The binder covered a helical face of its target, a ferredoxin from Enterobacterales. Leucine, isoleucine, methionine and alanine made up much of that surface, along with a tryptophan and several glutamines.

Target sequence: MNAEFNDCIALCYRCATACDHCAAACLLDADASEMSVCISLNQQCAALCRVTAQLLAAQSELSEQLCTITSMACQLADWECQKHQHPHCQTCAEICLQCADSCMTVGMAE

Starting sequence of the 94-residue minibinder: SEADAEAERLADMFEWFVETYKLIKRKVRKVDLPPDLAELLKLFARFLKAQGKANIRAFVAAVEGGDASGVQRRAARRAKRALRKLDELTDNFN

A model of the two together, with the target as the first chain:
Amino acid sequence: MNAEFNDCIALCYRCATACDHCAAACLLDADASEMSVCISLNQQCAALCRVTAQLLAAQSELSEQLCTITSMACQLADWECQKHQHPHCQTCAEICLQCADSCMTVGMAE
Amino acid sequence: SEADAEAERLADMFEWFVETYKLIKRKVRKVDLPPDLAELLKLFARFLKAQGKANIRAFVAAVEGGDASGVQRRAARRAKRALRKLDELTDNFN
């Protein structure tokens, strides 16, 4: 398994953790109702990242195509989290951007 | 300008909503996906369509309600095309 795949697996797990943390923190904020899009997107991005990491580790034929979808989920999560001033949103956005770039690289590999 | 660059980035992203939805729909229709993965992808696709349409409408309203540049107006036209495509896409994943 090459270093790019290993790096992508690690970033996916980091991203899933950051997204789950961000969603939980948003639920506890006083403006939680205004954060509903951020919460839902982070929960979905985290789930996609976990499945992607599992498929990459298993060397599944689906992993590269799922990486494309997960890269887009991470890019959307980055964009959504950047809109909010909360530190957990800004931290999540940074990790999502890194994960999106890694997933895009793997998803475009032949 | 920064406003022009942001408008172009948003238009690119709205077009990505369409392409990502279409990609998910194509993959879910394959019978070899594990059921849990298929359900996760369907959930994400429905979210993409709903949020894509909402974000496009907000962007178009902002551009049309203000003193927008030519770049911003072109981005709004791209966004409107993406909105039409999302409106035409059905949530039938069978």
């Amino acid at each position: 398994m090459n270093a790019e795949f290993n790096d992508c697996i690690a970033l996916c797990y980091r991203c899933a953790t950051a997204c789950d943390h961000c969603a939980a923190a948003c639920l506890l904020d006083a403006d939680a109702s205004e954060m509903s899009v951020c919460i839902s997107l982070n929960q979905q991005c985290a789930a996609l990242c976990r499945v992607t990491a599992q498929l990459l580790a298993a060397q599944s034929e689906l992993s590269e195509q799922l990486c494309t979808i997960t890269s887009m989920a991470c890019q959307l999560a980055d964009w959504e989290c950047q809109k909010h001033q909360h530190p957990h949103c800004q931290t999540c956005a940074e990790i999502c951007l890194q994960c999106a770039d890694s997933c895009m690289t793997v998803g475009m590999a032949e | 300008s920064e406003a022009d660059a942001e408008a172009e980035r948003l238009a690119d992203m709205f077009e990505w909503f369409v392409e990502t939805y279409k990609l998910i729909k194509r993959k879910v229709r394959k019978v070899d996906l594990p059921p849990d993965l298929a359900e996760l992808l369907k959930l994400f696709a429905r979210f993409l369509k709903a949020q894509g349409k909402a974000n496009i409408r907000a962007f178009v309203a902002a551009v049309e309600g203000g003193d927008a540049s030519g770049v911003q107006r072109r981005a709004a036209r791209r966004a409107k095309r993406a909105l039409r495509k999302l409106d035409e896409l059905t949530d039938n994943f069978n």

All structures were computed, and every effect on binding was judged from a model's assessment of the interface, not measured.

Round 1 changed Thr20 to Phe and Leu23 to Met in the binder's first helix, and came out far behind the starting design in the prediction. Thr20 had rested on target Met72, and Leu23 on target Thr68 and Ile69. The variant could not be placed reliably. A bulky ring may have crowded the interface, but neither change was tested alone.

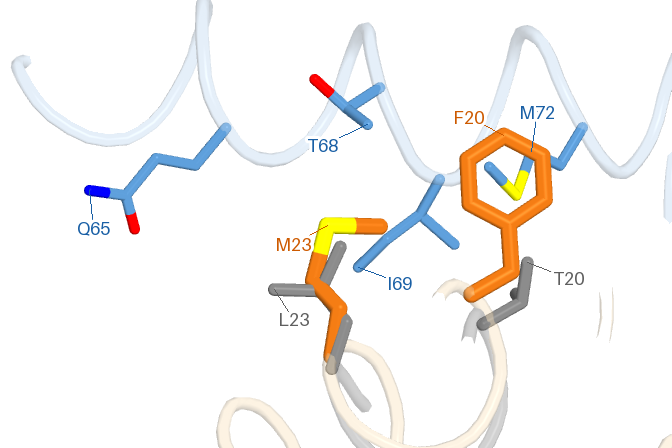
Thr20 to Phe and Leu23 to Met, overlaid on the earlier pose, with old side chains gray, new ones orange, and target Gln65, Thr68, Ile69 and Met72 blue. Dashes in these pictures mark polar contacts in a single prediction; the description keeps to bonds found in a majority of the models.

Round 2, Leu43 to Ser and Phe47 to Leu in the second helix, brought a large predicted gain. Ser43 hydrogen-bonded to target Gln44, against which leucine had only packed. Leu47 kept the ring's contacts with target Ser40 and Leu41 but left Gln44. Binder Phe44 also reached target Leu76, and binder Leu48 reached target Met72, suggesting that smaller side chains let the helix settle more closely. Both changes entered the incumbent, the best design so far.

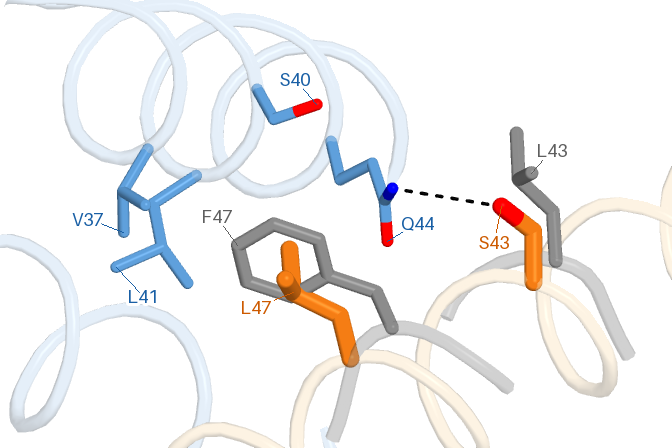
Phe47 to Leu and Leu43 to Ser beside target Val37, Ser40, Leu41 and Gln44.

In round 3, Thr20 to Met and Lys27 to Asn in the first helix were computed to be unfavorable. Met20 added target Thr68 to threonine's contacts with Ile69 and Met72. Asn27 retained a hydrogen bond to target Gln65 but lost lysine's packing against it. Either that loss or the extra bulk at position 20 could have been responsible.

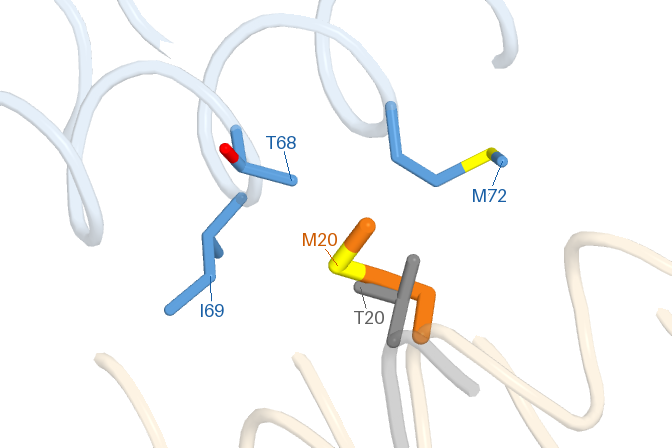
Thr20 to Met beside target Thr68, Ile69 and Met72.

Round 4 changed Trp16 to Arg, also in the first helix, and came out ahead in the prediction. Tryptophan had lain across target Ser71, Met72, Gln75 and Met104. Arginine kept the Met72 contact and hydrogen-bonded to Gln75, while binder Phe17 parted from target Trp79. A flexible chain with a polar tip may have suited this partly polar patch better than a broad ring. Arg16 was carried forward.

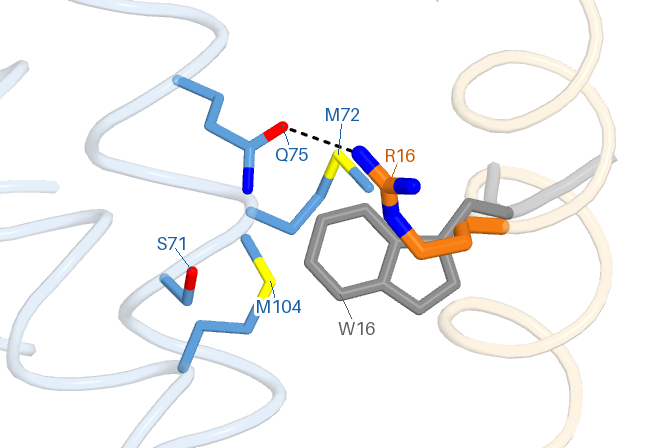
Trp16 to Arg with target Ser71, Met72, Gln75 and Met104.

Round 5 paired Arg16 to Lys with Leu33 to Ala, for a large predicted loss. Arg16 had engaged target Met72 and Gln75, whereas Leu33, in the loop after the first helix, had only grazed target Leu62. No dependable pose emerged, so the contacts could not show which change mattered.

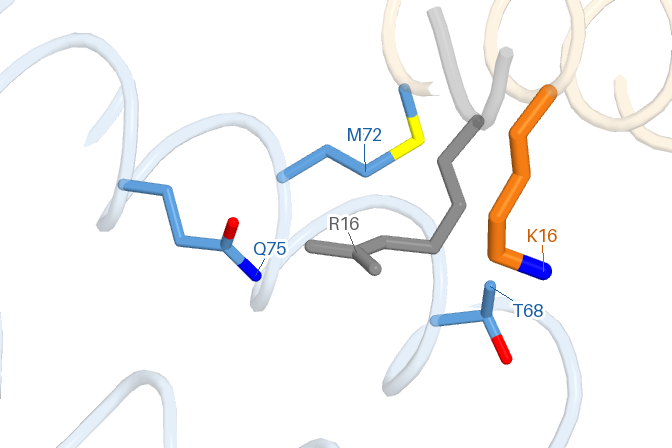
Arg16 to Lys near target Thr68, Met72 and Gln75.

Phe44 to Trp, in the second helix, put round 6 behind in the prediction. Phenylalanine had nestled among target Leu48, Ile69, Met72, Ala73 and Leu76, with a backbone hydrogen bond to target Gln44. Tryptophan kept most of this and added packing on target Leu41 and Gln44, but lost Ile69. The larger ring probably fitted this nonpolar hollow less well.

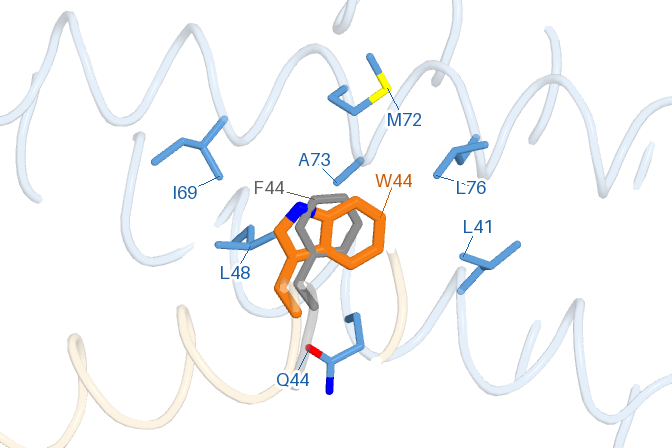
Phe44 to Trp among target Leu41, Gln44, Leu48, Ile69, Met72, Ala73 and Leu76.

Round 7 changed Leu37 to Met near the start of the second helix and was predicted to be tolerated, with no real difference. Methionine packed against target Val51, which leucine had only brushed. The closer contact brought no evident advantage, and Leu37 stayed.

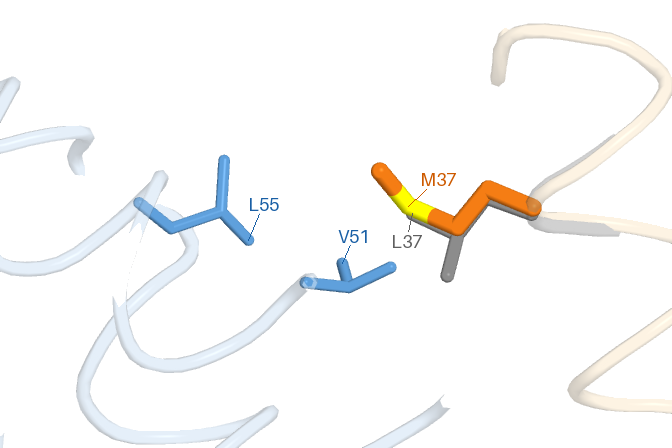
Leu37 to Met near target Val51 and Leu55.

Round 8 combined Phe14 to Leu in the first helix with Leu40 to Ser in the second, and was predicted to be severely damaging. Position 14 still touched target Trp79. Ser40, however, gave up leucine's packing on target Ala47 and Leu48 and scarcely reached target Gln44, which lost its hydrogen bonds to binder Ser43 and Phe44. A new bond from binder Asn55 to target Lys83 did not compensate. Lost nonpolar packing at position 40 seemed the likelier cause, though it was not isolated.

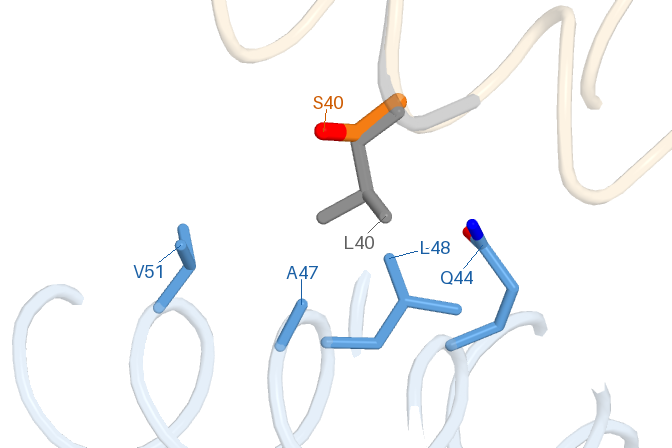
Leu40 to Ser with target Gln44, Ala47, Leu48 and Val51.

In round 9, Phe44 to Tyr and Leu48 to Val, a turn apart on the second helix, fell far behind in the prediction. Tyrosine hydrogen-bonded to the backbone of target Ala73 but lost the ring's contacts with target Met72 and Leu76. Binder Leu48 had covered those same residues, whereas valine only skimmed Leu76. A hydroxyl in nonpolar surroundings, a shortened neighbor, or both may have loosened the fit.

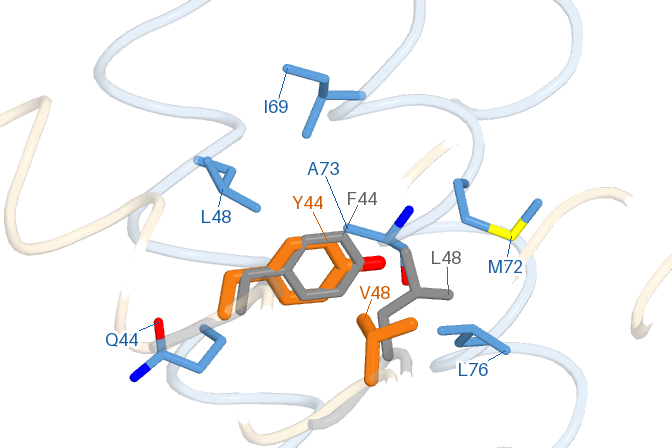
Phe44 to Tyr and Leu48 to Val among target Gln44, Leu48, Ile69, Met72, Ala73 and Leu76.

Round 10 tried Phe44 to Leu alone and gave a large predicted loss. Of the ring's partners, leucine retained only target Ile69. The binder shifted, taking its Thr20 and Leu23 off Ile69 and bringing its Arg16 to target Ala100 and Asp101. Leucine was apparently too small to hold the original arrangement.

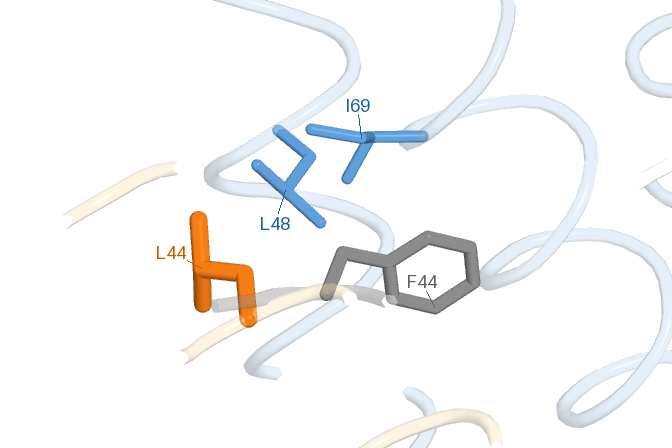
Phe44 to Leu near target Leu48 and Ile69, with the old binder overlaid on the new pose.

Leu40 to Arg, in round 11, was computed to be strongly unfavorable. Where leucine had covered target Ala47 and Leu48, arginine found no lasting partner. The binder moved, and its Lys27 formed a salt bridge with target Glu64 while its Thr20 and Leu23 left target Ile69. As in round 8, the patch seemed to want a nonpolar side chain.

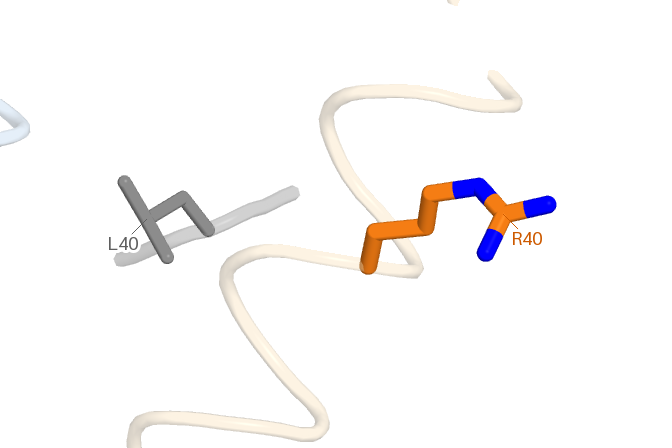
Leu40 to Arg, with the old binder overlaid on the new pose and no target residue near enough to draw.

Round 12 changed Ile24 to Thr in the first helix and Phe44 to Val in the second, and came out about level in the prediction. Ile24 had rested on target Ile69; in a shifted pose, threonine hydrogen-bonded to target Thr68 and packed against it and Met72. Val44 made only glancing contact with Ile69, and binder Arg16 formed a salt bridge with target Asp101. This different arrangement may have offset the missing ring. Neither change was kept.

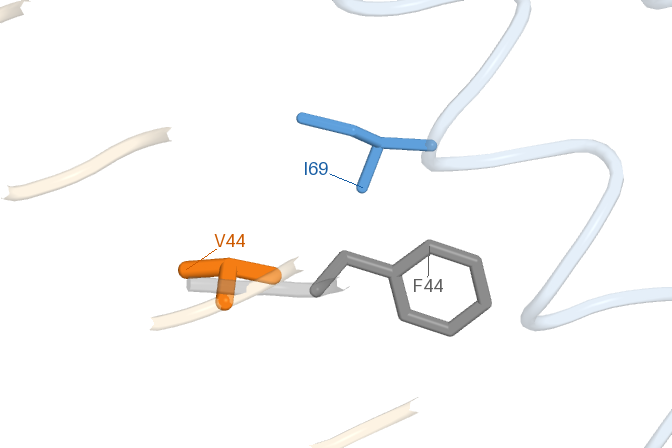
Phe44 to Val near target Ile69, with the old binder overlaid on the new pose.

Round 13, Leu40 to Met, produced neither a predicted gain nor a loss. Methionine preserved the contacts with target Ala47 and Leu48 and extended to target Val51. Unlike serine and arginine, it offered a nonpolar chain of roughly leucine's size, which probably explained the tolerance. The incumbent kept Leu40.

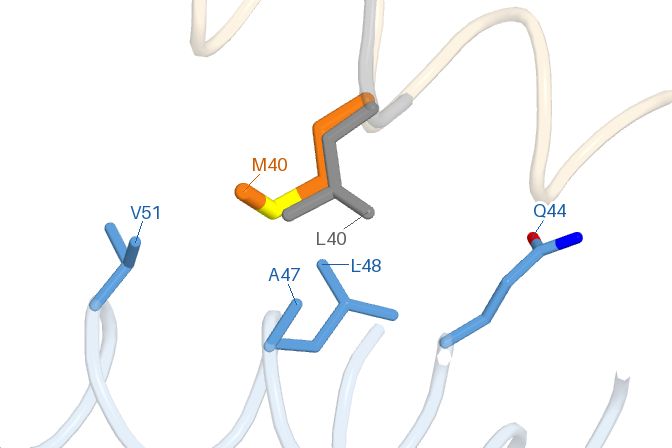
Leu40 to Met with target Gln44, Ala47, Leu48 and Val51.

In round 14, the binder's neighboring Leu41 to Met came out far behind in the prediction. Methionine kept leucine's contact with target Ile69 and added target Gln65, but the pose moved. Binder Thr20 and Leu23 left Ile69, with Thr20 now meeting target Gln75 and Met104. Leucine's branched shape may have mattered here as well as its nonpolar character.

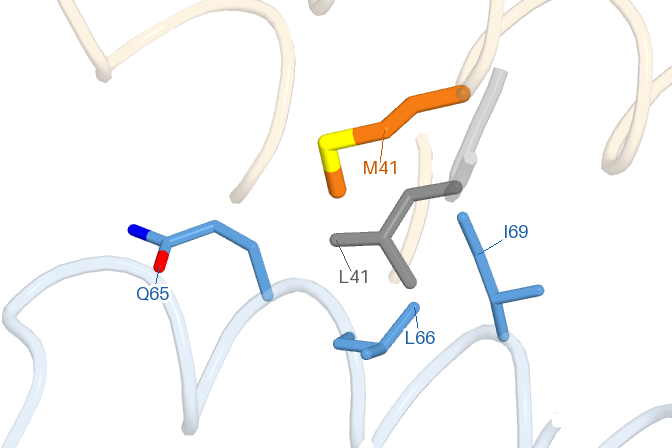
Leu41 to Met near target Gln65, Leu66 and Ile69, with the old binder overlaid on the new pose.

Round 15 changed Lys27 to Leu, late in the first helix, and was computed to be favorable. Leucine still packed on target Gln65, without lysine's hydrogen bond. Binder Met13, Phe17 and Leu23 gained contacts with target Met72, Trp79 and Gln65, respectively, while binder Arg16 lost its bond to target Gln75. Better packing along the helix seemed to outweigh the lost hydrogen bonds. Leu27 joined the incumbent.

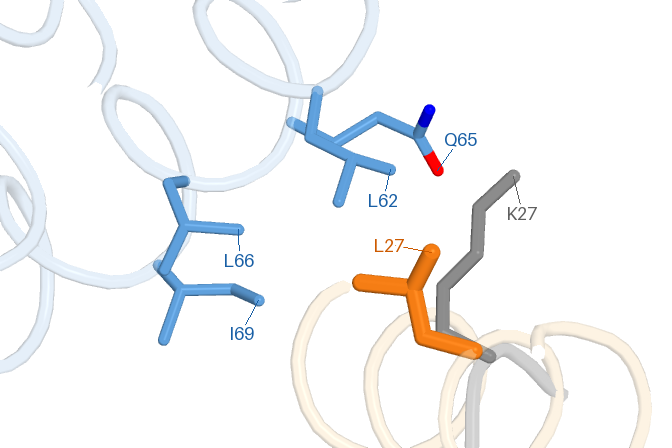
Lys27 to Leu beside target Leu62, Gln65, Leu66 and Ile69.

Gln51 to Tyr, in the second helix, left the prediction essentially unchanged in round 16. Glutamine had touched only target Val37. Tyrosine also packed on target Leu41, Leu76 and Glu80 and hydrogen-bonded to Glu80 and Lys83. Meanwhile binder Met13 lost target Met72 and Gln75, and binder Phe17 lost target Trp79, so gains on one helix may have been cancelled on the other. Gln51 remained.

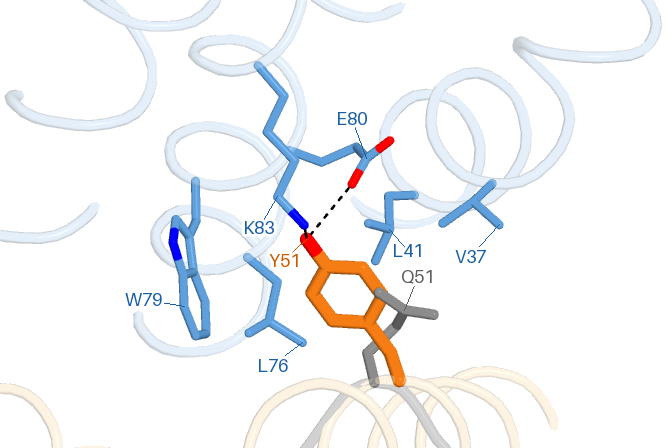
Gln51 to Tyr with target Val37, Leu41, Leu76, Trp79, Glu80 and Lys83.

Round 17 changed the binder's Leu48 to Trp, at a large predicted loss. Tryptophan kept leucine's contact with target Met72 and added target Leu76, but binder Phe44 lost both of those partners and its backbone bond to target Gln44. The new ring appeared to compete with Phe44 for the same surface.

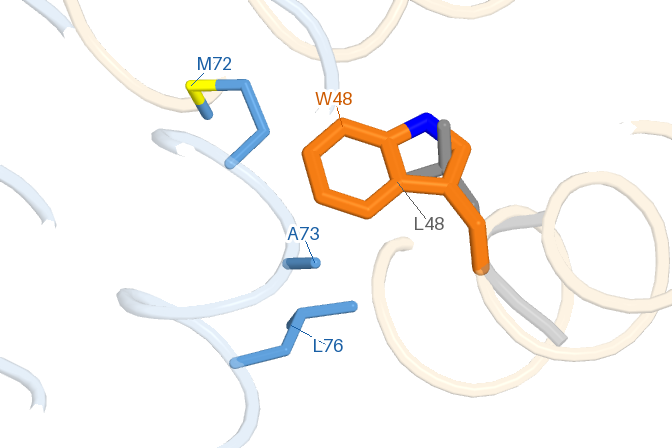
Leu48 to Trp beside target Met72, Ala73 and Leu76.

In round 18, Met13 to Leu in the first helix and Asn92 to Ile in the binder's tail came out behind in the prediction. Leucine touched target Met72, Gln75 and Trp79, as methionine had, and position 92 had no stable target contact either way. Binder Phe17 lost Trp79 while binder Arg16 regained its bond to Gln75. These small differences did not clearly explain the result.

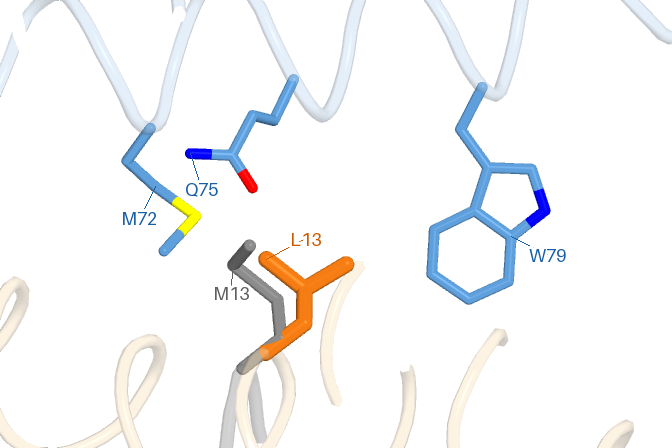
Met13 to Leu with target Met72, Gln75 and Trp79.

Round 19, Leu41 to Lys in the binder's second helix, was predicted to be highly damaging. Leucine had rested against target Ile69, and with lysine the model found no trustworthy placement. Burying a charge on that nonpolar surface was probably costly, at a position where even methionine had fared poorly.

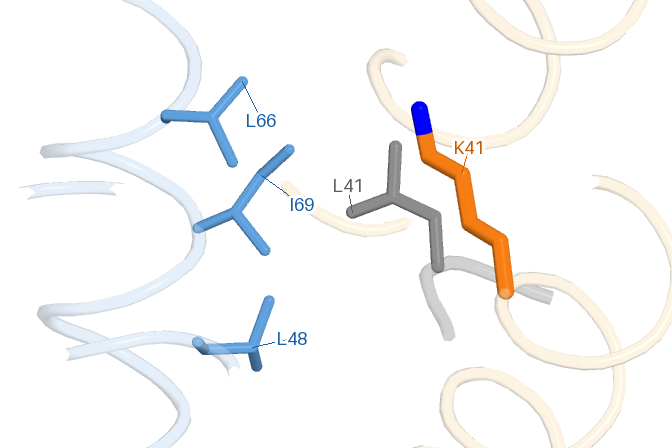
Leu41 to Lys, overlaid on the earlier pose, near target Leu48, Leu66 and Ile69.

The best design overall was the incumbent from round 15, carrying Trp16 to Arg, Lys27 to Leu, Leu43 to Ser and Phe47 to Leu. It came out far ahead of the start in the prediction, with a confidently modelled interface.

Final sequence: SEADAEAERLADMFERFVETYKLIKRLVRKVDLPPDLAELLKSFARLLKAQGKANIRAFVAAVEGGDASGVQRRAARRAKRALRKLDELTDNFN

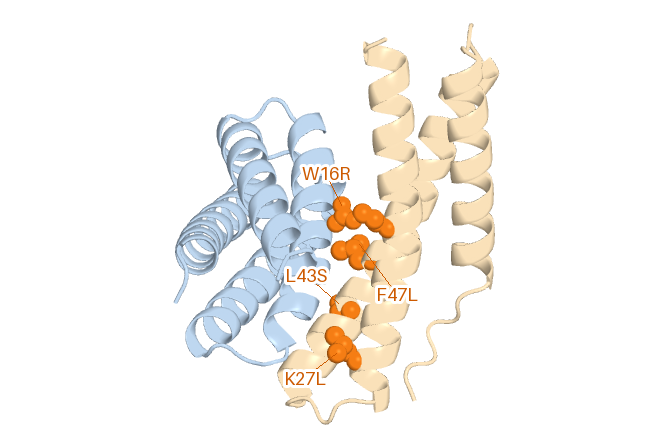
The whole final complex, with the target pale blue, the binder pale orange and side chains that differ from the start as orange spheres.

The predictions favored a closely fitted nonpolar core on the binder's second helix. Phe44 suited the hollow formed by target Leu48, Ile69, Met72, Ala73 and Leu76. Tryptophan and leucine both did worse there, and valine broke even only alongside Thr24 in a different pose. Binder position 40 called for leucine or methionine over target Ala47 and Leu48, position 41 for leucine against target Ile69, and position 48 did best as leucine, which left room for Phe44.

Around that core, the predictions preferred the smaller binder pair Ser43 and Leu47 near target Gln44, Arg16 to tryptophan over target Met72, and Leu27 to lysine against target Gln65. Binder Thr20, Leu23 and Ile24 covered target Ile69, and binder Leu10, Met13, Phe14 and Phe17 gathered around target Trp79, though none of these was changed alone. The main things to avoid were charge at binder positions 40 and 41, methionine at 41, and added bulk at 44 and 48. Extra contacts at one residue did not by themselves improve predicted binding, particularly when they cost packing elsewhere.